The target is a cupin domain-containing protein from Aminiphilus.

Target sequence, possibly one domain of the protein: MTGREVETSLRQAFFIPSQREGTSPGESETVTDSYVTKDASDIVEIFHPDRIPGLPYSLAEATVHAGKRTIPHVHTRSTEIYYFLSGRGTLALGKECHVVSPGVAALIPPETHHWVAAEETLRFLCVCCPPYDHAQTLLDEN

Starting nanobody (VHH), numbered sequentially along the chain: QVQLVESGGGLVQAGGSLRLSCAASGSIEGILFRGWYRQAPGKQRELVAAILRGSDPQYADSVKGRFTLSRDNAKNTVYLQMNSLKPEDTAVYYCNVVVDEQYWGQGTQVTVSS

Predicted structure:
């Protein structure tokens, strides 16, 4: 595409083998791109424009261990999508709370206070558009 | 650490009322969520009523209009007033509080006889 050179990288398909569990040598070798949230949230970043220039979204997989919850927060500019893969828990989304389980999806607009608490260890996908940015994530711990 | 003291369960005839209490103590600064779940035999635990910090009470559809969640902030206690009880309301009721983690009460049996 000659008229869209900025988008050339976005026309390349990417295949990423599993990088989770003890079989993630790429994660060991790319330690500096790990996300660690307080209270036992584990983040594996799958796609982000830091590694794929021009990508308009980010995709990560989050794990919240049984009995734990995420740090309450908002994103100032990004819309976030959660899609739950396994486990069970409660999502606080603005002024509402909802039971979450596999197959549940939540769309979280910018400036919407949210957190999730795990009854059973939750695994879920996180999509952010614009891409996830720590500087635009406002935490409310305590 | 957070400690929860539940009370108020028991046996009641259909159409009757019970009031459950859950008092929280310990490291309770910044409670994000207080609520009641219930679990009937052979079913998954379900959310019955909850208060998110800064919000009005929220209820499961099956209990709206019959159950009322209220709180006494001075005692750090939430109450679940259960009116017009039905046999379907029979379950173990669990108090749940979210602060830094989730904390659960031991559960209190509510049995509604027909």
């Amino acid at each position: 595409m000659t008229g869209r050179e900025v988008e050339t990288s976005l026309r390349q398909a990417f295949f990423i083998p599993s990088q989770r569990e003890g079989t993630s040598p790429g994660e060991s070798e790319t330690v500096t791109d790990s996300y660690v949230t307080k209270d036992a949230s584990d983040i594996v970043e799958i796609f982000h424009p830091d590694r794929i220039p021009g990508l308009p979204y980010s995709l990560a997989e989050a794990t919240v261990h049984a009995g734990k919850r995420t740090i309450p927060h908002v994103h100032t500019r990004s819309t976030e999508i959660y899609y739950f893969l396994s486990g069970r828990g409660t999502l606080a989304l603005g002024k509402e709370c909802h039971v979450v389980s596999p197959g549940v999806a939540a769309l979280i607009p910018p400036e919407t206070h949210h957190w999730v608490a795990a009854e059973e260890t939750l695994r879920f996908l996180c999509v952010c558009c614009p891409p996830y940015d720590h500087a635009q994530t406002l935490l409310d711990e305590n | 650490q957070v400690q929860l003291v539940e009370s108020g369960g028991g046996l009641v005839q259909a159409g009757g009322s019970l009031r459950l209490s859950c008092a929280a103590s310990g490291s309770i600064e910044g409670i994000l969520f207080r609520g009641w779940y219930r679990q009937a035999p052979g079913k998954q635990r379900e959310l019955v009523a909850a208060i998110l910090r800064g919000s009005d009470p929220q209820y499961a559809d099956s209990v709206k209009g019959r159950f009322t969640l209220s709180r006494d902030n001075a005692k750090n206690t939430v109450y679940l007033q259960m009116n017009s009880l039905k046999p379907e309301d029979t379950a173990v009721y669990y108090c749940n509080v979210v602060v830094d983690e989730q904390y659960w009460g031991q559960g209190t049996q509510v049995t509604v006889s027909s």

All structures and effects on binding here are computed predictions, plausible but not measured.

Step 1. With F33M in CDR1 and S55G in CDR2, the binder likely ranks alongside the parent sequence, here the starting design. Binder Phe33 lies against target Cys97 and Trp115, and the more flexible methionine keeps both partners and also reaches Thr90. Binder position 55 only grazes target Lys95 as either serine or glycine, although neighbouring Gly54 gains a backbone hydrogen bond to that lysine. The added contacts bring no clear predicted benefit, and neither substitution is kept.

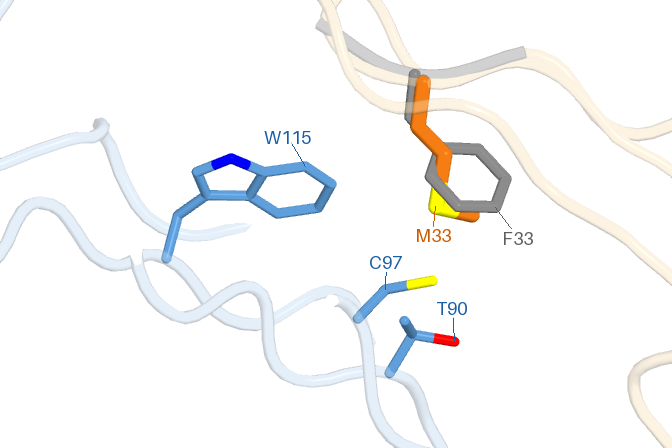
F33M, with the old side chain in gray, the new one in orange, and target Thr90, Cys97 and Trp115 in blue. In every panel, a dashed line is a polar contact in that particular model; the text counts only contacts that most of the models share.

Step 2. According to the prediction, the V98I and E101L variant binds the target better than the parent sequence. In CDR3, Ile98 keeps the valine's contacts with target Arg69 and Trp115 and extends to Ala117. Leu101 gives up the glutamate's salt bridge to target Lys68 but still rests against that residue, plausibly along its hydrocarbon stem. Added nonpolar packing may outweigh the lost charge pair, though neither substitution is tested alone. Both are carried forward.

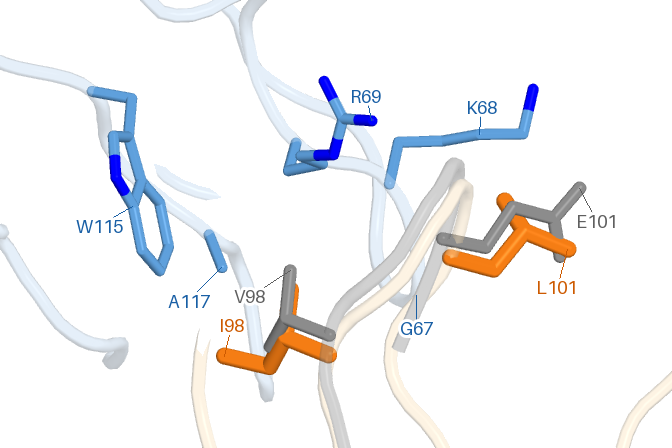
V98I and E101L beside target Lys68, Arg69, Trp115 and Ala117.

Step 3. The binder takes L32M and I98L, and its predicted affinity falls far below that of the parent sequence. In the parent, CDR1 Leu32 meets target Arg69, Pro72 and Trp115, while Ile98 shares the arginine and tryptophan. The variant cannot be placed reliably on the target, so its contacts are unknown. Both replacements are hydrophobic, which suggests that shape matters on this patch too. The parent stays.

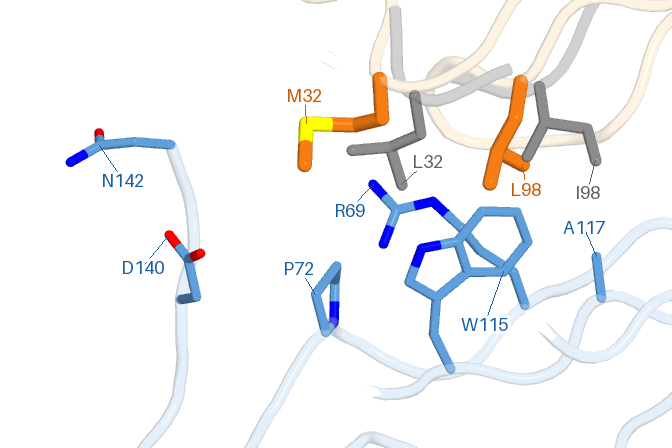
L32M and I98L with target Arg69, Pro72, Trp115 and Ala117.

Step 4. After L52P and R53L, the binder is expected to hold on to the target far more loosely than the parent sequence does. CDR2 Leu52 nestles among target Ala92, Lys95, Glu96, Cys97 and Trp115, and binder Arg53 hydrogen bonds to the backbone of target Asn142. No dependable binding arrangement emerges for the variant. Proline is shorter than leucine and constrains the backbone, and a leucine side chain at 53 cannot hydrogen bond, so either could contribute. Both are dropped.

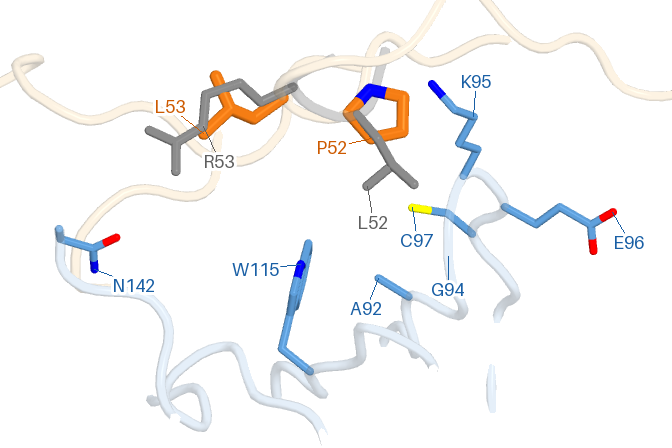
L52P and R53L near target Ala92, Lys95, Cys97, Trp115 and Asn142.

Step 5. With S55K and L101P, the modelled binder grips the target far worse than the parent sequence. Binder Ser55 only brushes target Lys95 in the parent, and Leu101 leans on target Lys68. The variant's position is too uncertain to read contacts from. A lysine near Lys95 could be repelled, and proline could distort CDR3 between Val99 and Gln102, whose backbones both bond to the target. Neither is kept.

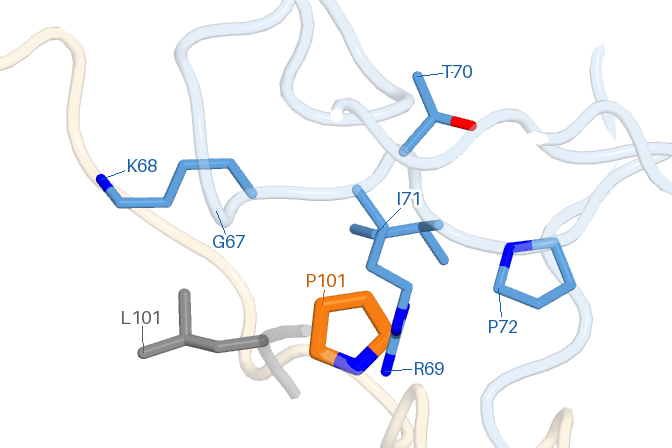
L101P, with the variant laid onto the earlier design's pose, near target Gly67, Lys68 and Arg69.

Step 6. The L52Q and R53N variant shows poorer predicted binding than the parent sequence. Binder Gln52 still touches target Cys97 and Trp115, and it hydrogen bonds to Trp115 and the backbones of Gly94 and Lys95. However, the leucine's packing against target Ala92, Lys95 and Glu96 is gone, and the shorter Asn53 loses target Asn142 without finding a stable partner. New hydrogen bonds may not repay lost packing and the cost of stripping water from an amide. The parent is unchanged.

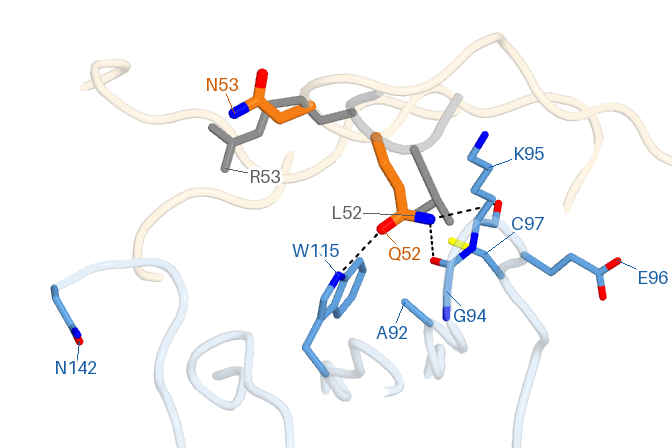
L52Q and R53N with target Gly94, Lys95, Cys97, Trp115 and Asn142.

Step 7. With S55P and L101R, the binder likely ranks far below the parent sequence. The variant has no well-defined placement to compare with the parent's, where Ser55 skims target Lys95 and Leu101 lies against target Lys68. Arginine would bring positive charge toward target Lys68 and Arg69, while proline could strain the CDR2 turn. Both substitutions are discarded.

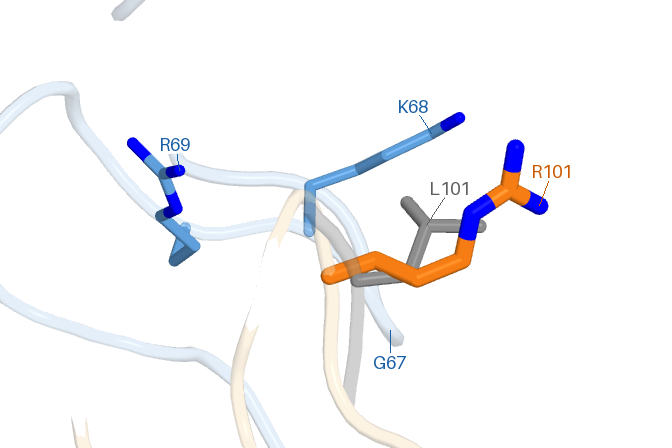
L101R beside target Gly67, Lys68 and Arg69.

Step 8. According to the prediction, the D100E and L101Q variant binds the target worse than the parent sequence. Binder position 100 makes only glancing contact with target Arg69, whichever acid it carries. Gln101 replaces the leucine's packing against target Lys68 with a hydrogen bond. This fits a preference for nonpolar contact at that lysine, although D100E may share responsibility. Neither is carried forward.

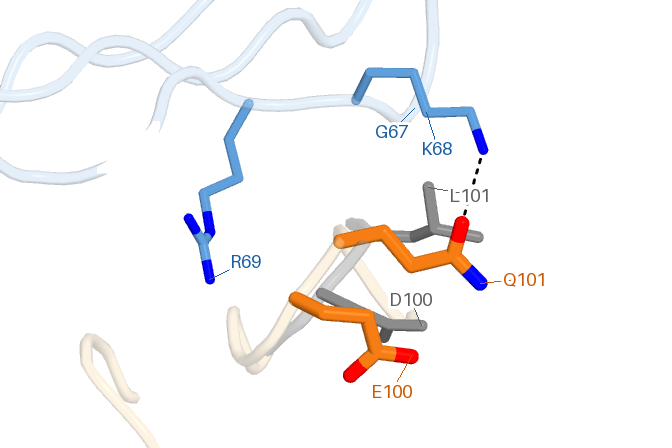
L101Q and D100E with target Gly67, Lys68 and Arg69.

Step 9. With I98F and D100E on the binder, computed affinity drops sharply relative to the parent sequence. The parent's Ile98 fits against target Arg69, Trp115 and Ala117, whereas Asp100 hardly engages Arg69. The variant yields no trustworthy complex. D100E also appears in the milder loss of step 8, so suspicion falls on a phenyl ring too bulky for position 98, without proof. The parent stays.

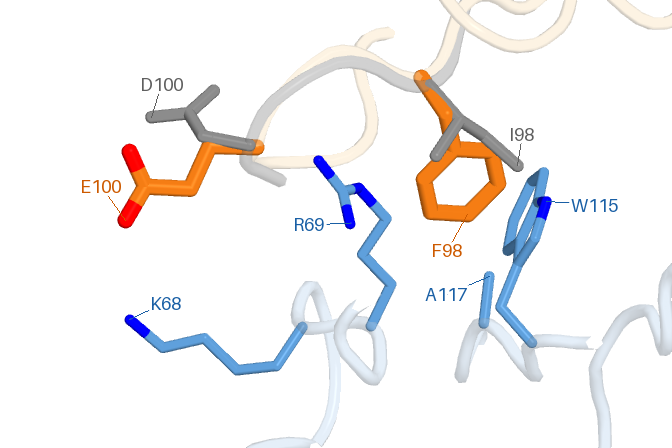
I98F and D100E near target Lys68, Arg69, Trp115 and Ala117.

Step 10. After L32R and L101I, the binder is predicted to hold the target much more loosely than the parent sequence does. The new contacts cannot be assigned with confidence. Arginine would put a positive charge where Leu32 covers target Arg69, Pro72 and Trp115. Isoleucine branches closer to the backbone than leucine and might sit differently against target Lys68. The charge looks the more disruptive change, but the two are not separated, and both are dropped.

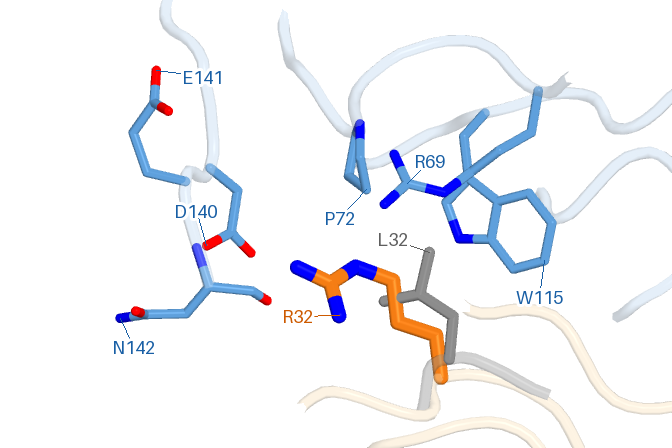
L32R, with the variant overlaid on the earlier design's pose, beside target Arg69, Pro72 and Trp115.

Step 11. With F33M and Q102L, the modelled binder grips the target far better than the parent sequence. CDR3 Leu102 keeps the glutamine's packing and backbone-to-backbone hydrogen bond with target Gly67. It loses a hydrogen bond to the backbone of target Ala118 but gains packing against Lys68 and Ala117. Binder Met33 stays on target Trp115 and trades Cys97 for Thr90, while binder Gln58 shifts its packing from target Cys97 to Glu96.

F33M brings no predicted gain alongside S55G in step 1, which hints that the broader nonpolar contact at 102 matters most. The backgrounds differ, however, so the credit stays with the pair. Both enter the parent sequence.

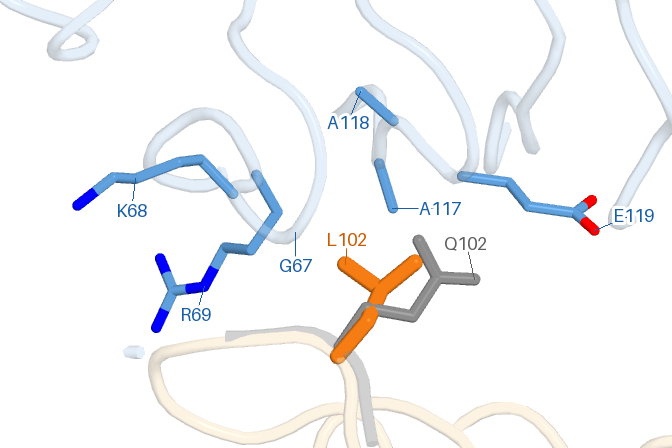
Q102L among target Gly67, Lys68, Ala117 and Ala118.

Step 12. The S55G and I98G variant shows far poorer predicted binding than the parent sequence. Binder Ile98 now rests on target Arg69 and Trp115, and Ser55 remains at the fringe by target Lys95. The variant settles into no convincing position. Since S55G is tolerated in step 1, the likelier cause is glycine at 98, which removes the packing side chain and loosens the backbone. Neither is kept.

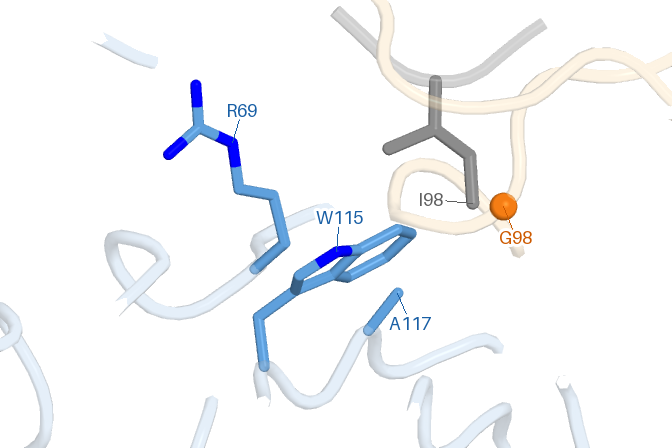
I98G, with the variant laid onto the earlier design's pose, facing target Arg69, Trp115 and Ala117.

Step 13. With L32N and I98P, the binder likely ranks far below the parent sequence. Both original side chains cover target Arg69 and Trp115, with Leu32 also reaching Pro72, and the variant's contacts are unresolved. Asparagine offers little nonpolar surface, and proline removes a backbone hydrogen bond donor near the start of CDR3, so this shared patch may be undermined from both sides. The parent is retained.

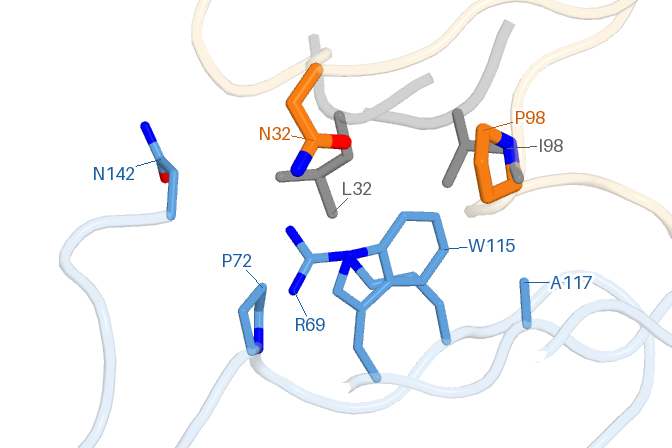
L32N and I98P, superimposed on the earlier design's pose, with target Arg69, Pro72 and Trp115.

Step 14. According to the prediction, the A50W and R53K variant binds the target worse than the parent sequence. In CDR2, Trp50 presses against target Cys97, which the alanine scarcely reaches, and binder Met33 also picks up that cysteine. Lys53 still touches target Asn142 but lacks the arginine's hydrogen bond to its backbone. Binder Leu52 and Gln58 lose their packing against target Ala92 and Glu96, respectively, so the large indole may gain its contact by displacing neighbours. Both substitutions are set aside.

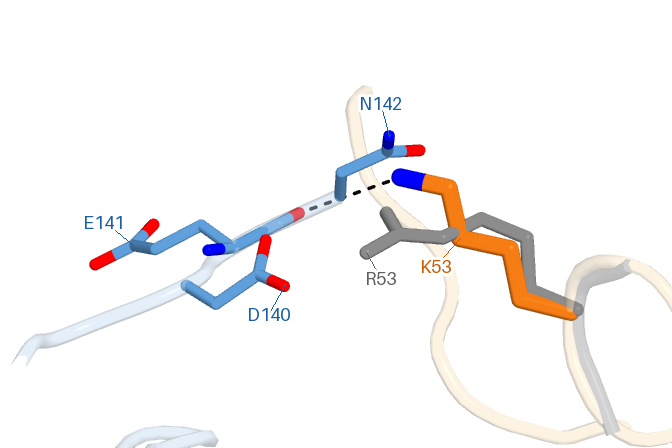
R53K beside target Asp140, Glu141 and Asn142.

Step 15. The binder takes I98V and L102M, and its computed affinity roughly matches that of the parent sequence. Val98, branched like isoleucine, keeps target Arg69 and Trp115. Met102 preserves the backbone hydrogen bond with target Gly67 and the contact with Ala117, exchanging packing against Gly67 and Lys68 for Ala118. These similar nonpolar side chains seem to be tolerated together, but with no advantage, the parent stays.

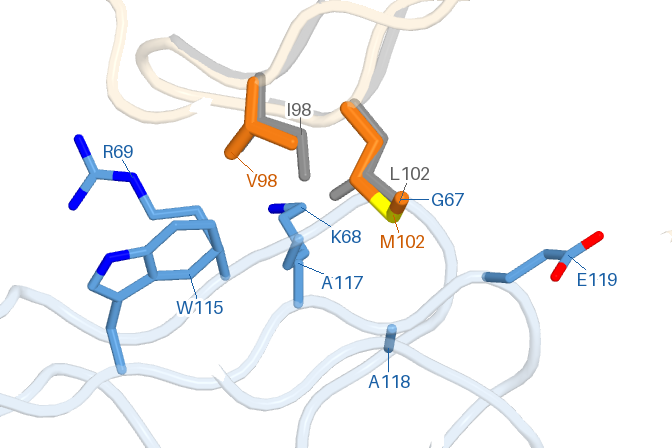
L102M and I98V with target Gly67, Arg69, Trp115, Ala117 and Ala118.

Step 16. After L32N and L52E, the binder is expected to hold on far more loosely than the parent sequence does. The parent's leucines both touch target Trp115, with Leu32 also on Arg69 and Pro72, and Leu52 on Ala92 and Lys95 through Cys97. No reliable complex is obtained for the variant. Burying an amide and a carboxylate in place of these leucines is probably costly, even with target Lys95 nearby. Neither is adopted.

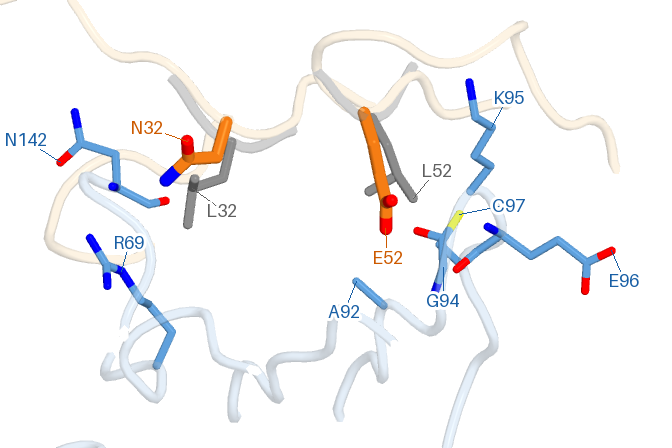
L52E and L32N, laid onto the earlier design's pose, near target Arg69, Ala92, Lys95, Glu96 and Cys97.

The best design comes from step 11 and carries F33M, V98I, E101L and Q102L. It is predicted to bind far better than the starting nanobody, with moderate confidence in the modelled interface.

Final sequence: QVQLVESGGGLVQAGGSLRLSCAASGSIEGILMRGWYRQAPGKQRELVAAILRGSDPQYADSVKGRFTLSRDNAKNTVYLQMNSLKPEDTAVYYCNVIVDLLYWGQGTQVTVSS

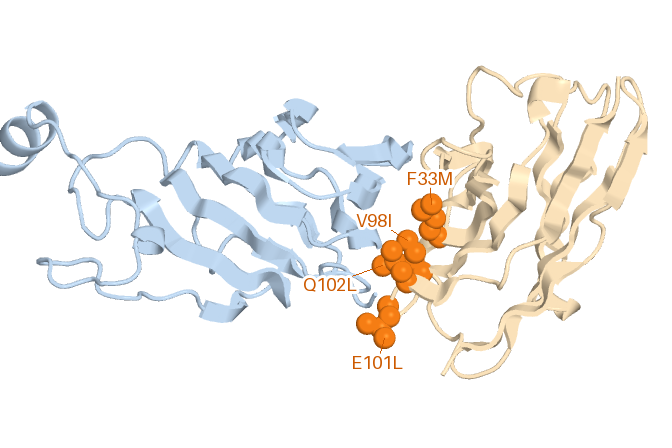
The whole final complex, with the target in pale blue, the binder in pale orange and the side chains that differ from the start as orange spheres.

The predictions favor a binder that surrounds target Trp115 and nearby Arg69 with medium-sized nonpolar side chains: leucine at 32 and 52, methionine at 33, and isoleucine at 98, where valine also appears acceptable. Along target Gly67, Lys68 and Ala117, they favor leucine at binder position 101 and leucine or possibly methionine at 102, even at the expense of a salt bridge or side-chain hydrogen bond. Because the substitutions come in pairs, these single-position preferences are inferences.

The favored design also keeps backbone hydrogen bonds from binder Val99 to target Arg69 and from binder Leu102 to target Gly67. In CDR2, Arg53 bonds to the backbone of target Asn142 and Gln58 rests on target Glu96. The binder's framework contributes too, though it is never varied: Tyr37 hydrogen bonds to target Thr90, Gln44 and the Arg45 backbone bond to target Arg88, Arg45 and Trp104 meet target Glu119 through a salt bridge and packing, respectively, and Leu47 covers target Val99.

The predictions disfavor variants with polar or charged residues at binder positions 32 and 52, proline in the contacting loops, added positive charge near target Lys68, Arg69 or Lys95, aromatic bulk at 50 or 98, or glycine at 98. Even conservative changes made together at 32 and 98 fare badly, so a close fit appears to matter as well as hydrophobicity.